The target was a copper resistance CopC family protein from Robiginitomaculaceae.

Target sequence: MKRSVLKLTLGAFLMASLLAPTAMAHTKVQSATLEDGGVYQTMPDVFDLVFAQKVGLATFSLKDSEGKAVVVDFTPSKSREAKFSIPMPELKSGLYEMTWRAVSKDGHVVKGSLSFTVQ

Starting minibinder: DEEDIEEEIIQYIIDVLFENKEASKEEKKIILKIFKKILKKEGLLTKRIMDFFDFIENFYFDDDQ

Folding the sequences together gives this model.
């Protein structure tokens, strides 16, 4: 009974989310040092993440192929900026996923991710 | 694992801020202060979670505007 009510509310949430897809385009990532699905022999020392407008960068995480957190020297931003530079740790060969959350001036939360492979 | 728990906590905070349509901004501030105390008591107020609370205070509850 309670699980059915939860699934109905999740379904309504999904339908409602279709009514606001365009807000995401206004705070989309403009560019990034790595590409989604990219394969790299060497990693940059710094990952640059550039948004189409000034945002607060709230979270950033990096996981290996086993879902294990990789330590990254990241602290949430102190000011609204369009560009963020995050020091990259040394990475072993494997598949990785970055995930972040940015908050626009009007309070919209933009979640993004990219996956890449180190050879 | 610990990072999955942290992600659930962060998502709950986001849900309070953006999905709770009945609470005022001041009521949300109180809810999150209570939640922060609970997290501290349970040993779940990690550096990552503390940093996220500081971010929210600065960028959502903007009291210097």
């Amino acid at each position: 009974m309670k699980r059915s009510v939860l699934k109905l509310t999740l379904g309504a949430f999904l339908m409602a989310s279709l009514l606001a897809p365009t807000a995401m385009a206004h705070t989309k990532v403009q560019s990034a040092t790595l590409e989604d699905g990219g394969v790299y022999q060497t990693m940059p020392d710094v990952f640059d993440l550039v948004f189409a407008q000034k945002v607060g960068l709230a979270t950033f995480s990096l996981k290996d192929s086993e879902g294990k957190a990789v330590v990254v020297d990241f602290t949430p931003s102190k000011s609204r900026e369009a560009k963020f530079s995050i020091p990259m740790p040394e990475l072993k060969s494997g598949l990785y996923e970055m995930t972040w959350r940015a908050v626009s001036k009007d309070g919209h939360v933009v979640k993004g991710s990219l996956s890449f492979t180190v050879q | 694992d610990e990072e999955d728990i942290e992600e659930e906590i962060i998502q709950y905070i986001i849900d309070v801020l953006f999905e709770n349509k009945e609470a005022s901004k001041e009521e949300k501030k109180i809810i999150l202060k209570i939640f922060k105390k609970i997290l501290k008591k349970e040993g779940l107020l990690t550096k990552r979670i503390m940093d996220f609370f500081d971010f929210i205070e600065n960028f959502y509850f903007d009291d210097d505007q």

Every structure and binding outcome here came from computation rather than experiment.

In round 1, the binder with Y12F was predicted to be a comparable hit to its parent, the starting design. Neither ring at this helix 1 position held a steady target contact, so the hydroxyl seemed dispensable. Binder Asp63 gained a salt bridge with target Arg80, but the parent stayed.

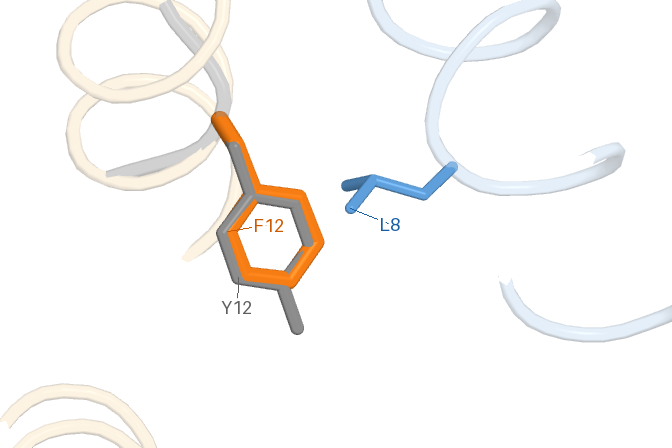
Y12F near target Leu8, with the old binder laid onto the new pose, the old side chain gray, the new one orange and the target residue blue. Dashes in these pictures mark polar contacts in a single prediction; the description keeps to bonds found in a majority of the models.

In round 2, with F35T, the modelled complex held about as well as before. The pose shifted, but this helix 2 position made no lasting target contact as either a large ring or a small polar group. The edit was not kept.

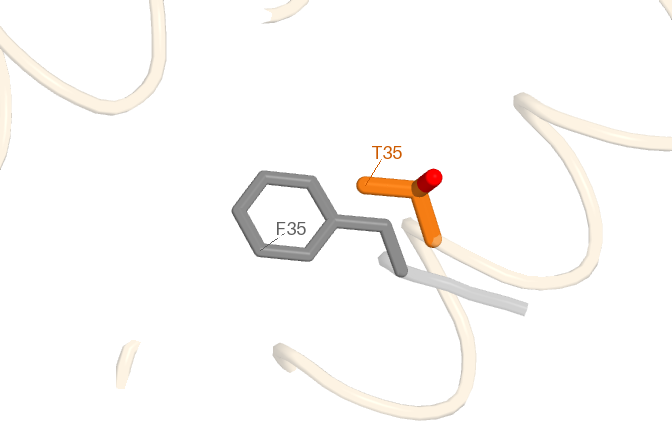
F35T, with no target residue close enough to be drawn.

Round 3's variant, carrying Q11D, I14L and D63Q, was expected to bind more tightly than the parent. On helix 1, Gln11 had only grazed target Arg101, whereas Asp11 formed salt bridges with target Arg101 and Lys111. Leu14 kept isoleucine's contact with Arg101 and added target Val109, while Gln63, in a loop, just reached target Arg80. As the pose moved, binder Leu44 met target Leu6 and binder Ile10 left Arg101. Charge pairing and wider packing were both plausible contributors, and all three edits went into the new parent.

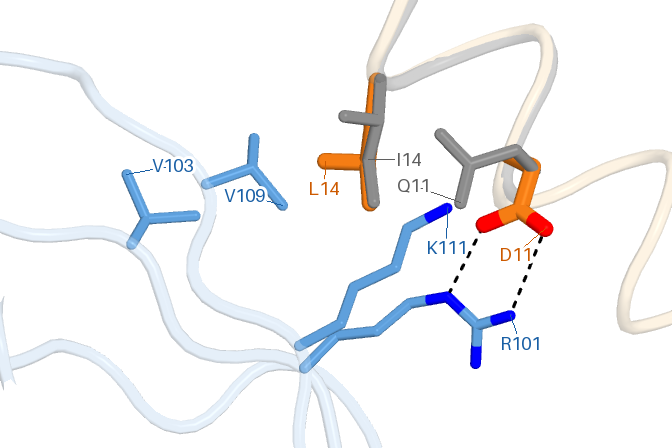
I14L and Q11D with target Arg101, Val103, Val109 and Lys111, the old binder laid onto the new pose.

In round 4, the prediction for E3D, I9S and E19D, all on helix 1, placed them level with the parent. Glu3 had rested against target Lys63 and Ala69; the shorter Asp3 hydrogen-bonded to the Ala69 backbone instead. Positions 9 and 19 lost faint contacts with target Leu10 and Pro21, and binder Ile10 regained target Arg101. These trades may have cancelled out, and none was kept.

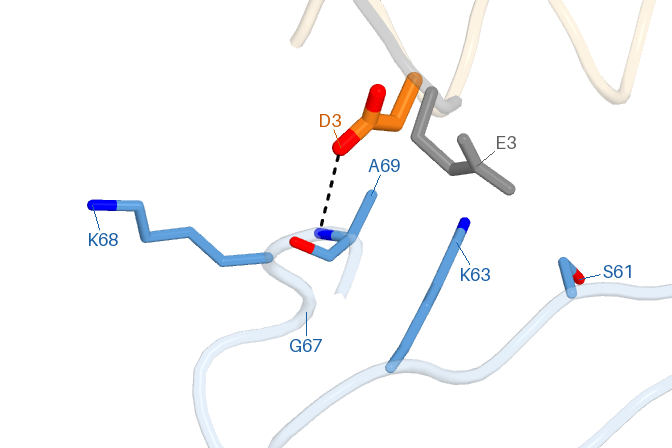
E3D with target Ser61, Lys63, Gly67, Lys68 and Ala69.

Round 5 set E3L against the parent: predicted stronger. Leucine kept the contacts with target Lys63 and Ala69 and added target Ser61, to which binder Glu7 now hydrogen-bonded. A bulky nonpolar side chain probably seated the start of helix 1 better on this strand. Leu3 was carried forward.

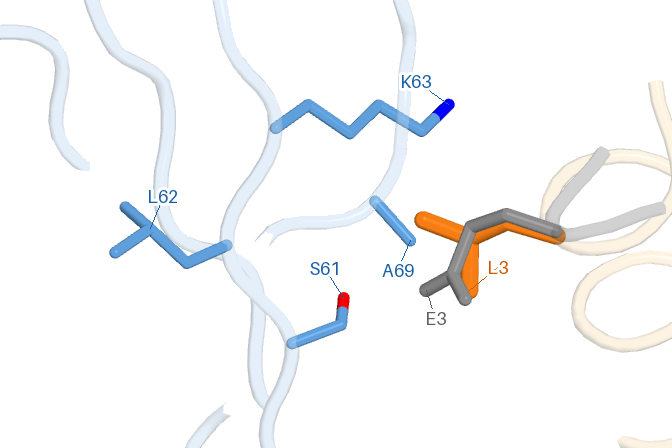
E3L with target Ser61, Leu62, Lys63 and Ala69.

Round 6 brought D4E, and predicted affinity fell below the parent's. Asp4, on helix 1, had formed a salt bridge with target Lys63, but glutamate found no stable partner. The pose shifted, and binder Leu3 and Glu7 both lost target Ser61. With the charge unchanged, the extra length was the likely problem, and Asp4 stayed.

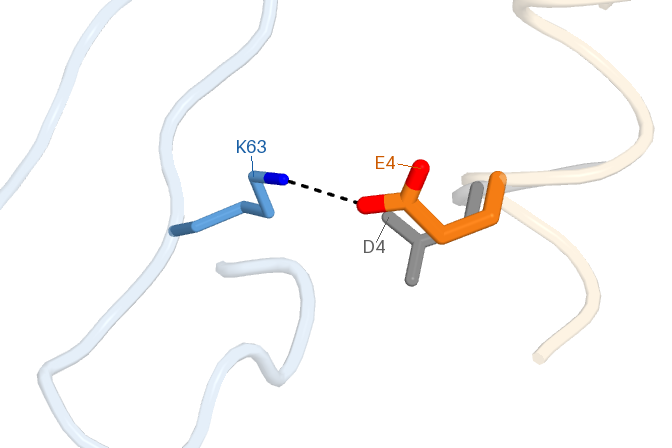
D4E beside target Lys63.

In round 7, the binder with D51P was predicted to be a far weaker hit than the parent. Both residues lay against target Pro76, though neighbouring binder Phe52 lost target Thr59. That hardly explained so large a drop. Proline lacks a backbone amide hydrogen and may have disturbed helix 3. The edit was dropped.

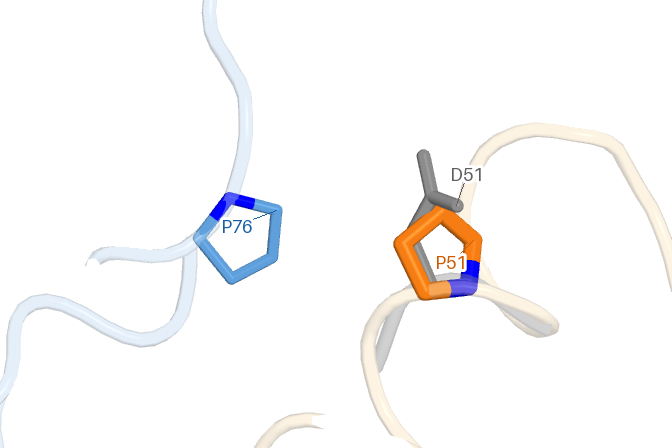
D51P beside target Pro76.

In round 8, owing to F55N, the modelled complex weakened greatly. From helix 3, Phe55 had covered target Gly56, Leu57, Ala58, Pro76 and Val103. Asparagine kept only Ala58 and Pro76, with a hydrogen bond to the Ala58 backbone. In the altered pose, binder Phe59 reached Ala58 and Val103 and binder Glu7 paired with target Lys63, but binder Leu3 lost its packing. A small amide apparently could not replace the broad ring, which stayed.

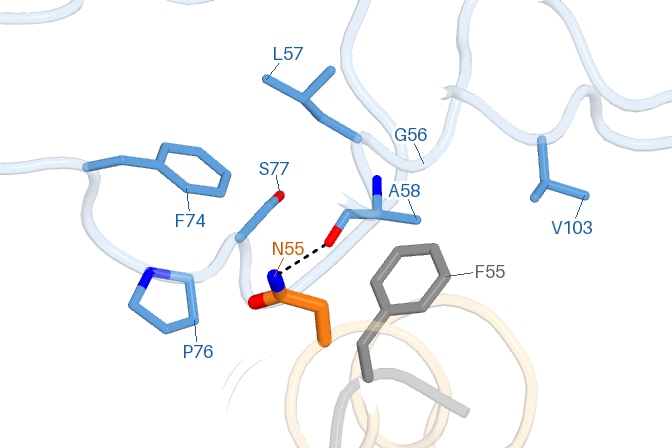
F55N with target Gly56, Leu57, Ala58, Phe74, Pro76, Ser77 and Val103.

Round 9's L14V variant was expected to bind far less tightly than the parent. Valine still met target Val109 but no longer reached target Arg101. The binder shifted, its Leu3 leaving target Ser61 and Lys63 and its Phe18 leaving target Val103. Leucine's reach seemed to help seat the whole helix, and it was retained.

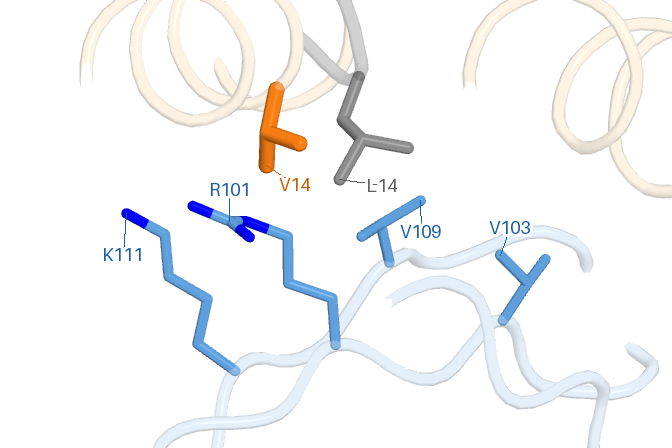
L14V with target Arg101, Val103, Val109 and Lys111.

In round 10, computation placed K37E, R48N and F61S together below the parent. Binder positions 37, on helix 2, and 61, on helix 3, had no steady contact before or after. Arg48, also on helix 3, had brushed target Thr59, Phe60 and Ser61, which asparagine did not. Binder Leu3 lost Ser61, although binder Glu7 gained target Lys63. Losing arginine was a plausible cause, though not an isolated one, and all three edits were discarded.

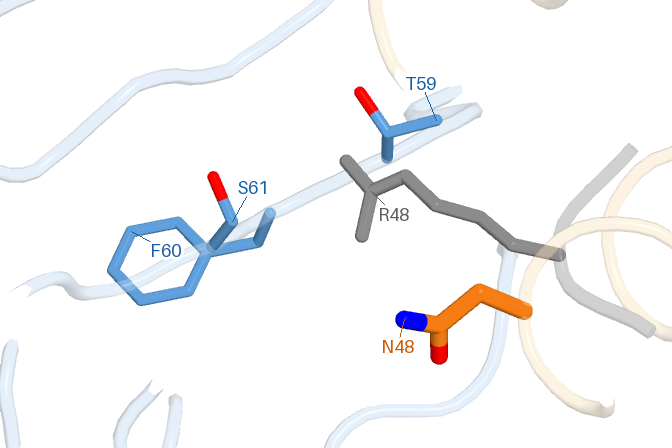
R48N with target Thr59, Phe60 and Ser61.

Round 11 compared L3A with the parent: predicted far weaker. Where leucine had spanned target Ser61, Lys63 and Ala69, alanine scarcely reached Ala69. Binder Glu7 lost its hydrogen bond to Ser61, and binder Asp11 its salt bridge to target Lys111. A methyl group presumably offered neither the packing of leucine or glutamate nor aspartate's hydrogen bond. Leu3 remained.

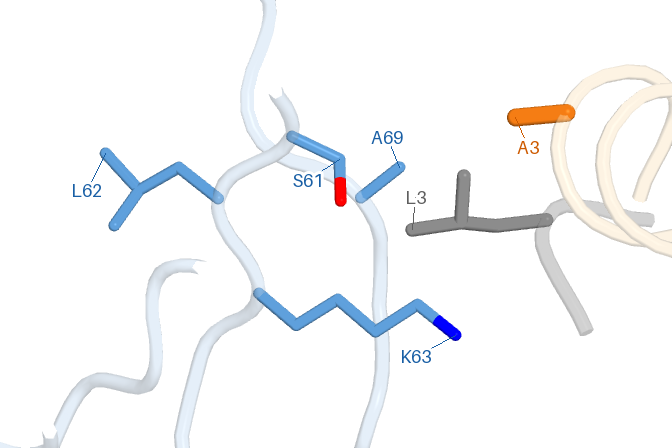
L3A with target Ser61, Leu62, Lys63 and Ala69.

Round 12 brought F59Y, and predicted affinity stayed near the parent's. Both rings on helix 3 lay against target Gly56 and the loop from Ser77 to Arg80. Tyrosine added hydrogen bonds to the backbone of target Lys78, Ser79 and Arg80, and binder Glu7 paired with target Lys63. Perhaps the new bonds only repaid the cost of taking a hydroxyl out of water. The parent kept Phe59.

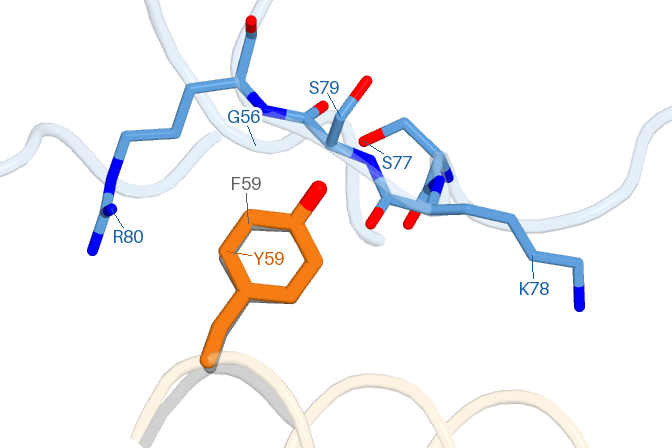
F59Y with target Gly56, Ser77, Lys78, Ser79 and Arg80.

In round 13, the binder with F55I was predicted to be a much weaker hit than the parent. No reliable pose emerged, so its contacts could not be read. Taken with asparagine, this suggested that the target patch around Ala58 and Pro76 needed a large flat ring, beyond mere hydrophobicity. The edit was rejected.

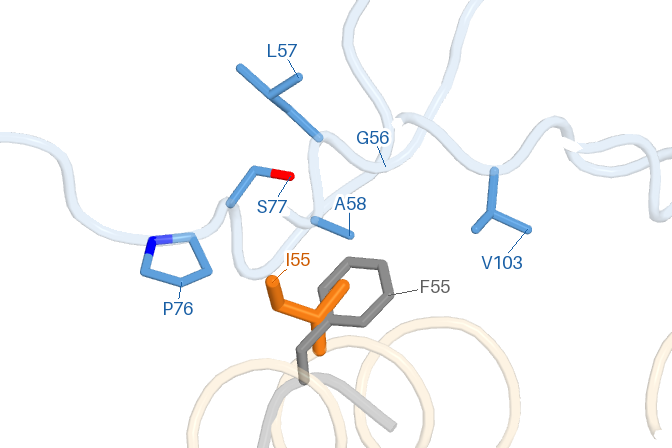
F55I with target Gly56, Leu57, Ala58, Pro76, Ser77 and Val103.

In round 14, owing to D4E, E7I and R48N, the modelled complex weakened sharply. Glu4 traded the salt bridge with target Lys63 for a hydrogen bond to the backbone of target Ala69. On helix 1, Glu7 had bonded to target Ser61 and Arg101; nonpolar Ile7 merely skimmed Ser61. Asn48 lost arginine's light contacts. In the shifted pose, binder Asp11 and Asp15 made new contacts with Arg101, but Asp11 lost target Lys111, and binder Leu3 lost Ser61 and Lys63. The disrupted polar network probably mattered, though no single edit could be blamed, and none was kept.

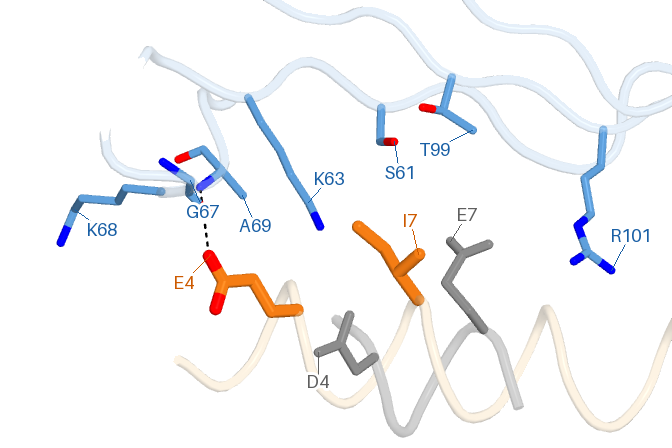
E7I and D4E with target Ser61, Lys63, Gly67, Lys68, Ala69, Thr99 and Arg101.

Round 15's variant, with Y12F, E19D and R48D, was expected to bind much less tightly than the parent. Positions 12 and 19 had no stable contacts either way, while Asp48 gave up arginine's light touch on target Thr59 through Ser61. The pose moved, and binder Leu3 left target Ser61 and Lys63. Since the other two edits had appeared in neutral rounds, suspicion fell on R48D. The parent stood.

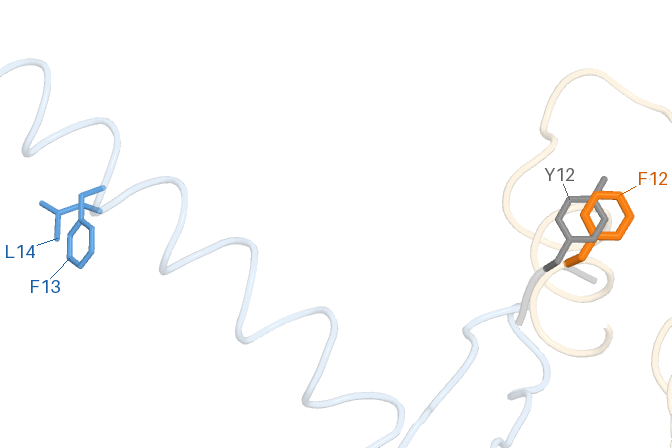
Y12F with target Phe13 and Leu14.

In round 16, the prediction for F59N placed it far below the parent. The ring's packing along target Gly56 and Ser77 through Arg80 gave way to a hydrogen bond with the Ser77 backbone. The pose shifted, and binder Glu7 lost target Ser61. Since tyrosine had been tolerated, aromatic surface seemed to be what this loop required. Phe59 stayed.

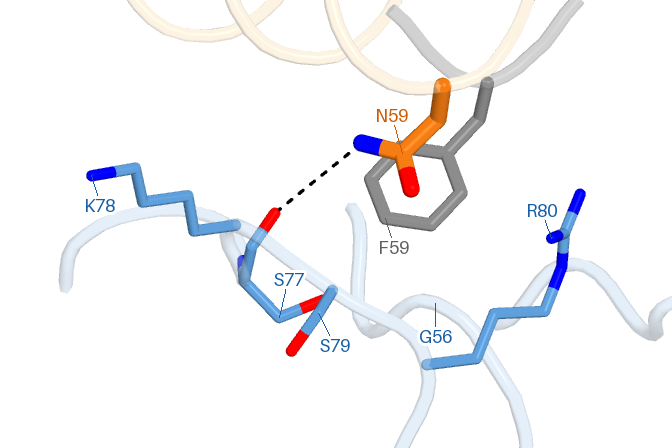
F59N with target Gly56, Ser77, Lys78, Ser79 and Arg80.

Round 17 set L14I, E42F and R48T against the parent: predicted far weaker. Ile14 kept target Val109 but lost target Arg101, as valine had. Phe42, on helix 2, lost glutamate's contact with target Met1, and Thr48 lost arginine's glancing contacts. Binder Leu3 left target Ser61 as the pose changed. Branching near the backbone may have kept position 14 from spanning both partners, but the effects could not be separated. All three edits were dropped.

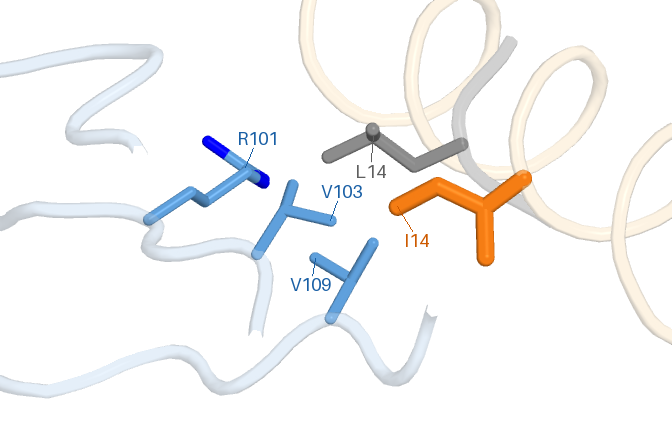
L14I with target Arg101, Val103 and Val109.

Round 18 brought D15E, and predicted affinity improved over the parent's. Asp15, on helix 1, had lacked a steady partner, whereas glutamate rested against Ser17 in a target helix. The pose adjusted, with binder Glu7 gaining a salt bridge to target Lys63 and binder Phe52 losing target Thr59. The longer side chain may have helped directly or through that repositioning. Glu15 joined the parent.

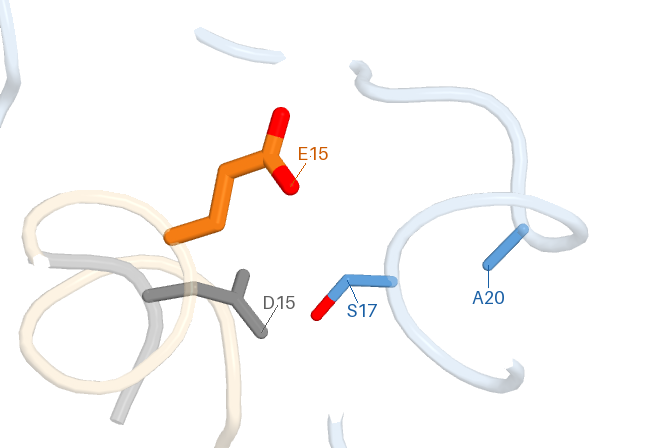
D15E with target Ser17 and Ala20.

In round 19, the binder with I10E was predicted to be a far weaker hit than the parent. This helix 1 position still touched target Thr59, but the pose moved. Binder Asp51 and Phe52 gained target Thr75 and Thr59, respectively, while binder Leu3 lost target Ser61 and Lys63 and binder Glu7 lost Ser61. Partly burying a charge where isoleucine had packed was probably costly, and Ile10 was kept.

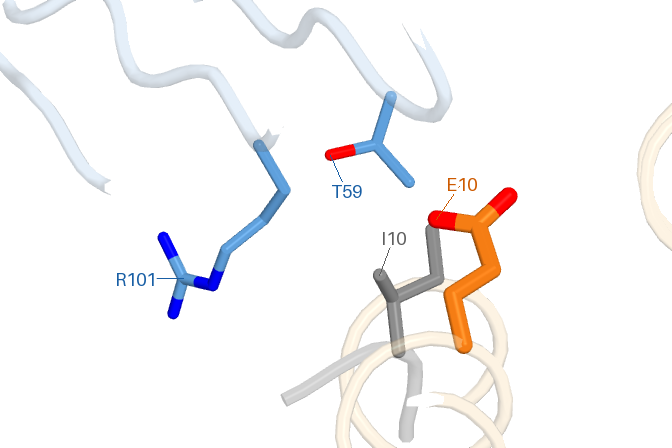
I10E with target Thr59 and Arg101.

The best design overall came from round 18 and carried E3L, Q11D, I14L, D15E and D63Q. It was predicted to bind far better than the start, with a confidently modelled interface.

Its sequence: DELDIEEEIIDYILEVLFENKEASKEEKKIILKIFKKILKKEGLLTKRIMDFFDFIENFYFDQDQ

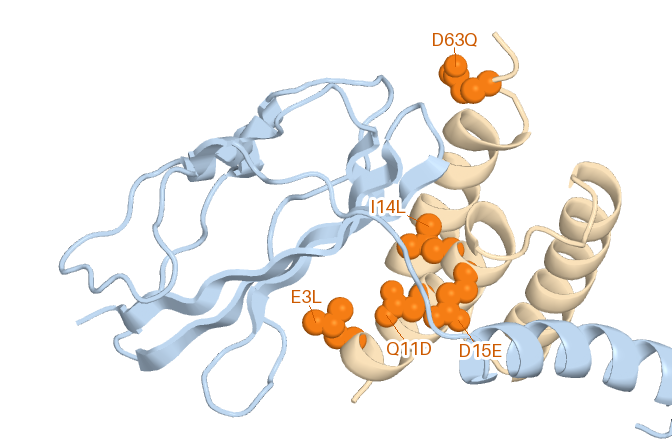
The whole final complex, with the target pale blue, the binder pale orange and the side chains that differ from the start as orange spheres.

So what did this target want? On binder helix 1, the predictions favored nonpolar side chains interleaved with acids. Leu3 lay against target Ser61, Lys63 and Ala69, Ile10 against target Thr59, and Leu14 across target Arg101 and Val109. Binder Asp4, Glu7 and Asp11 paired with the basic patch of target Lys63, Arg101 and Lys111. Length mattered as well as charge, with aspartate preferred at position 4 and glutamate at 15.

On helix 3, the predictions favored aromatic rings: Phe55 over the target patch around Ala58 and Pro76, and phenylalanine or tyrosine at 59 along the target's Ser77 to Arg80 loop. Binder Arg48, which ended up hydrogen-bonded to the backbone of target Phe60, looked worth keeping, although it was only ever replaced alongside other edits. Binder Phe18 and Phe52 also packed at the interface but were never varied. The changes to avoid, by these predictions, were alanine at 3, valine at 14, an acid at 10, proline at 51 and the loss of either ring at 55 or 59, even in exchange for a new hydrogen bond.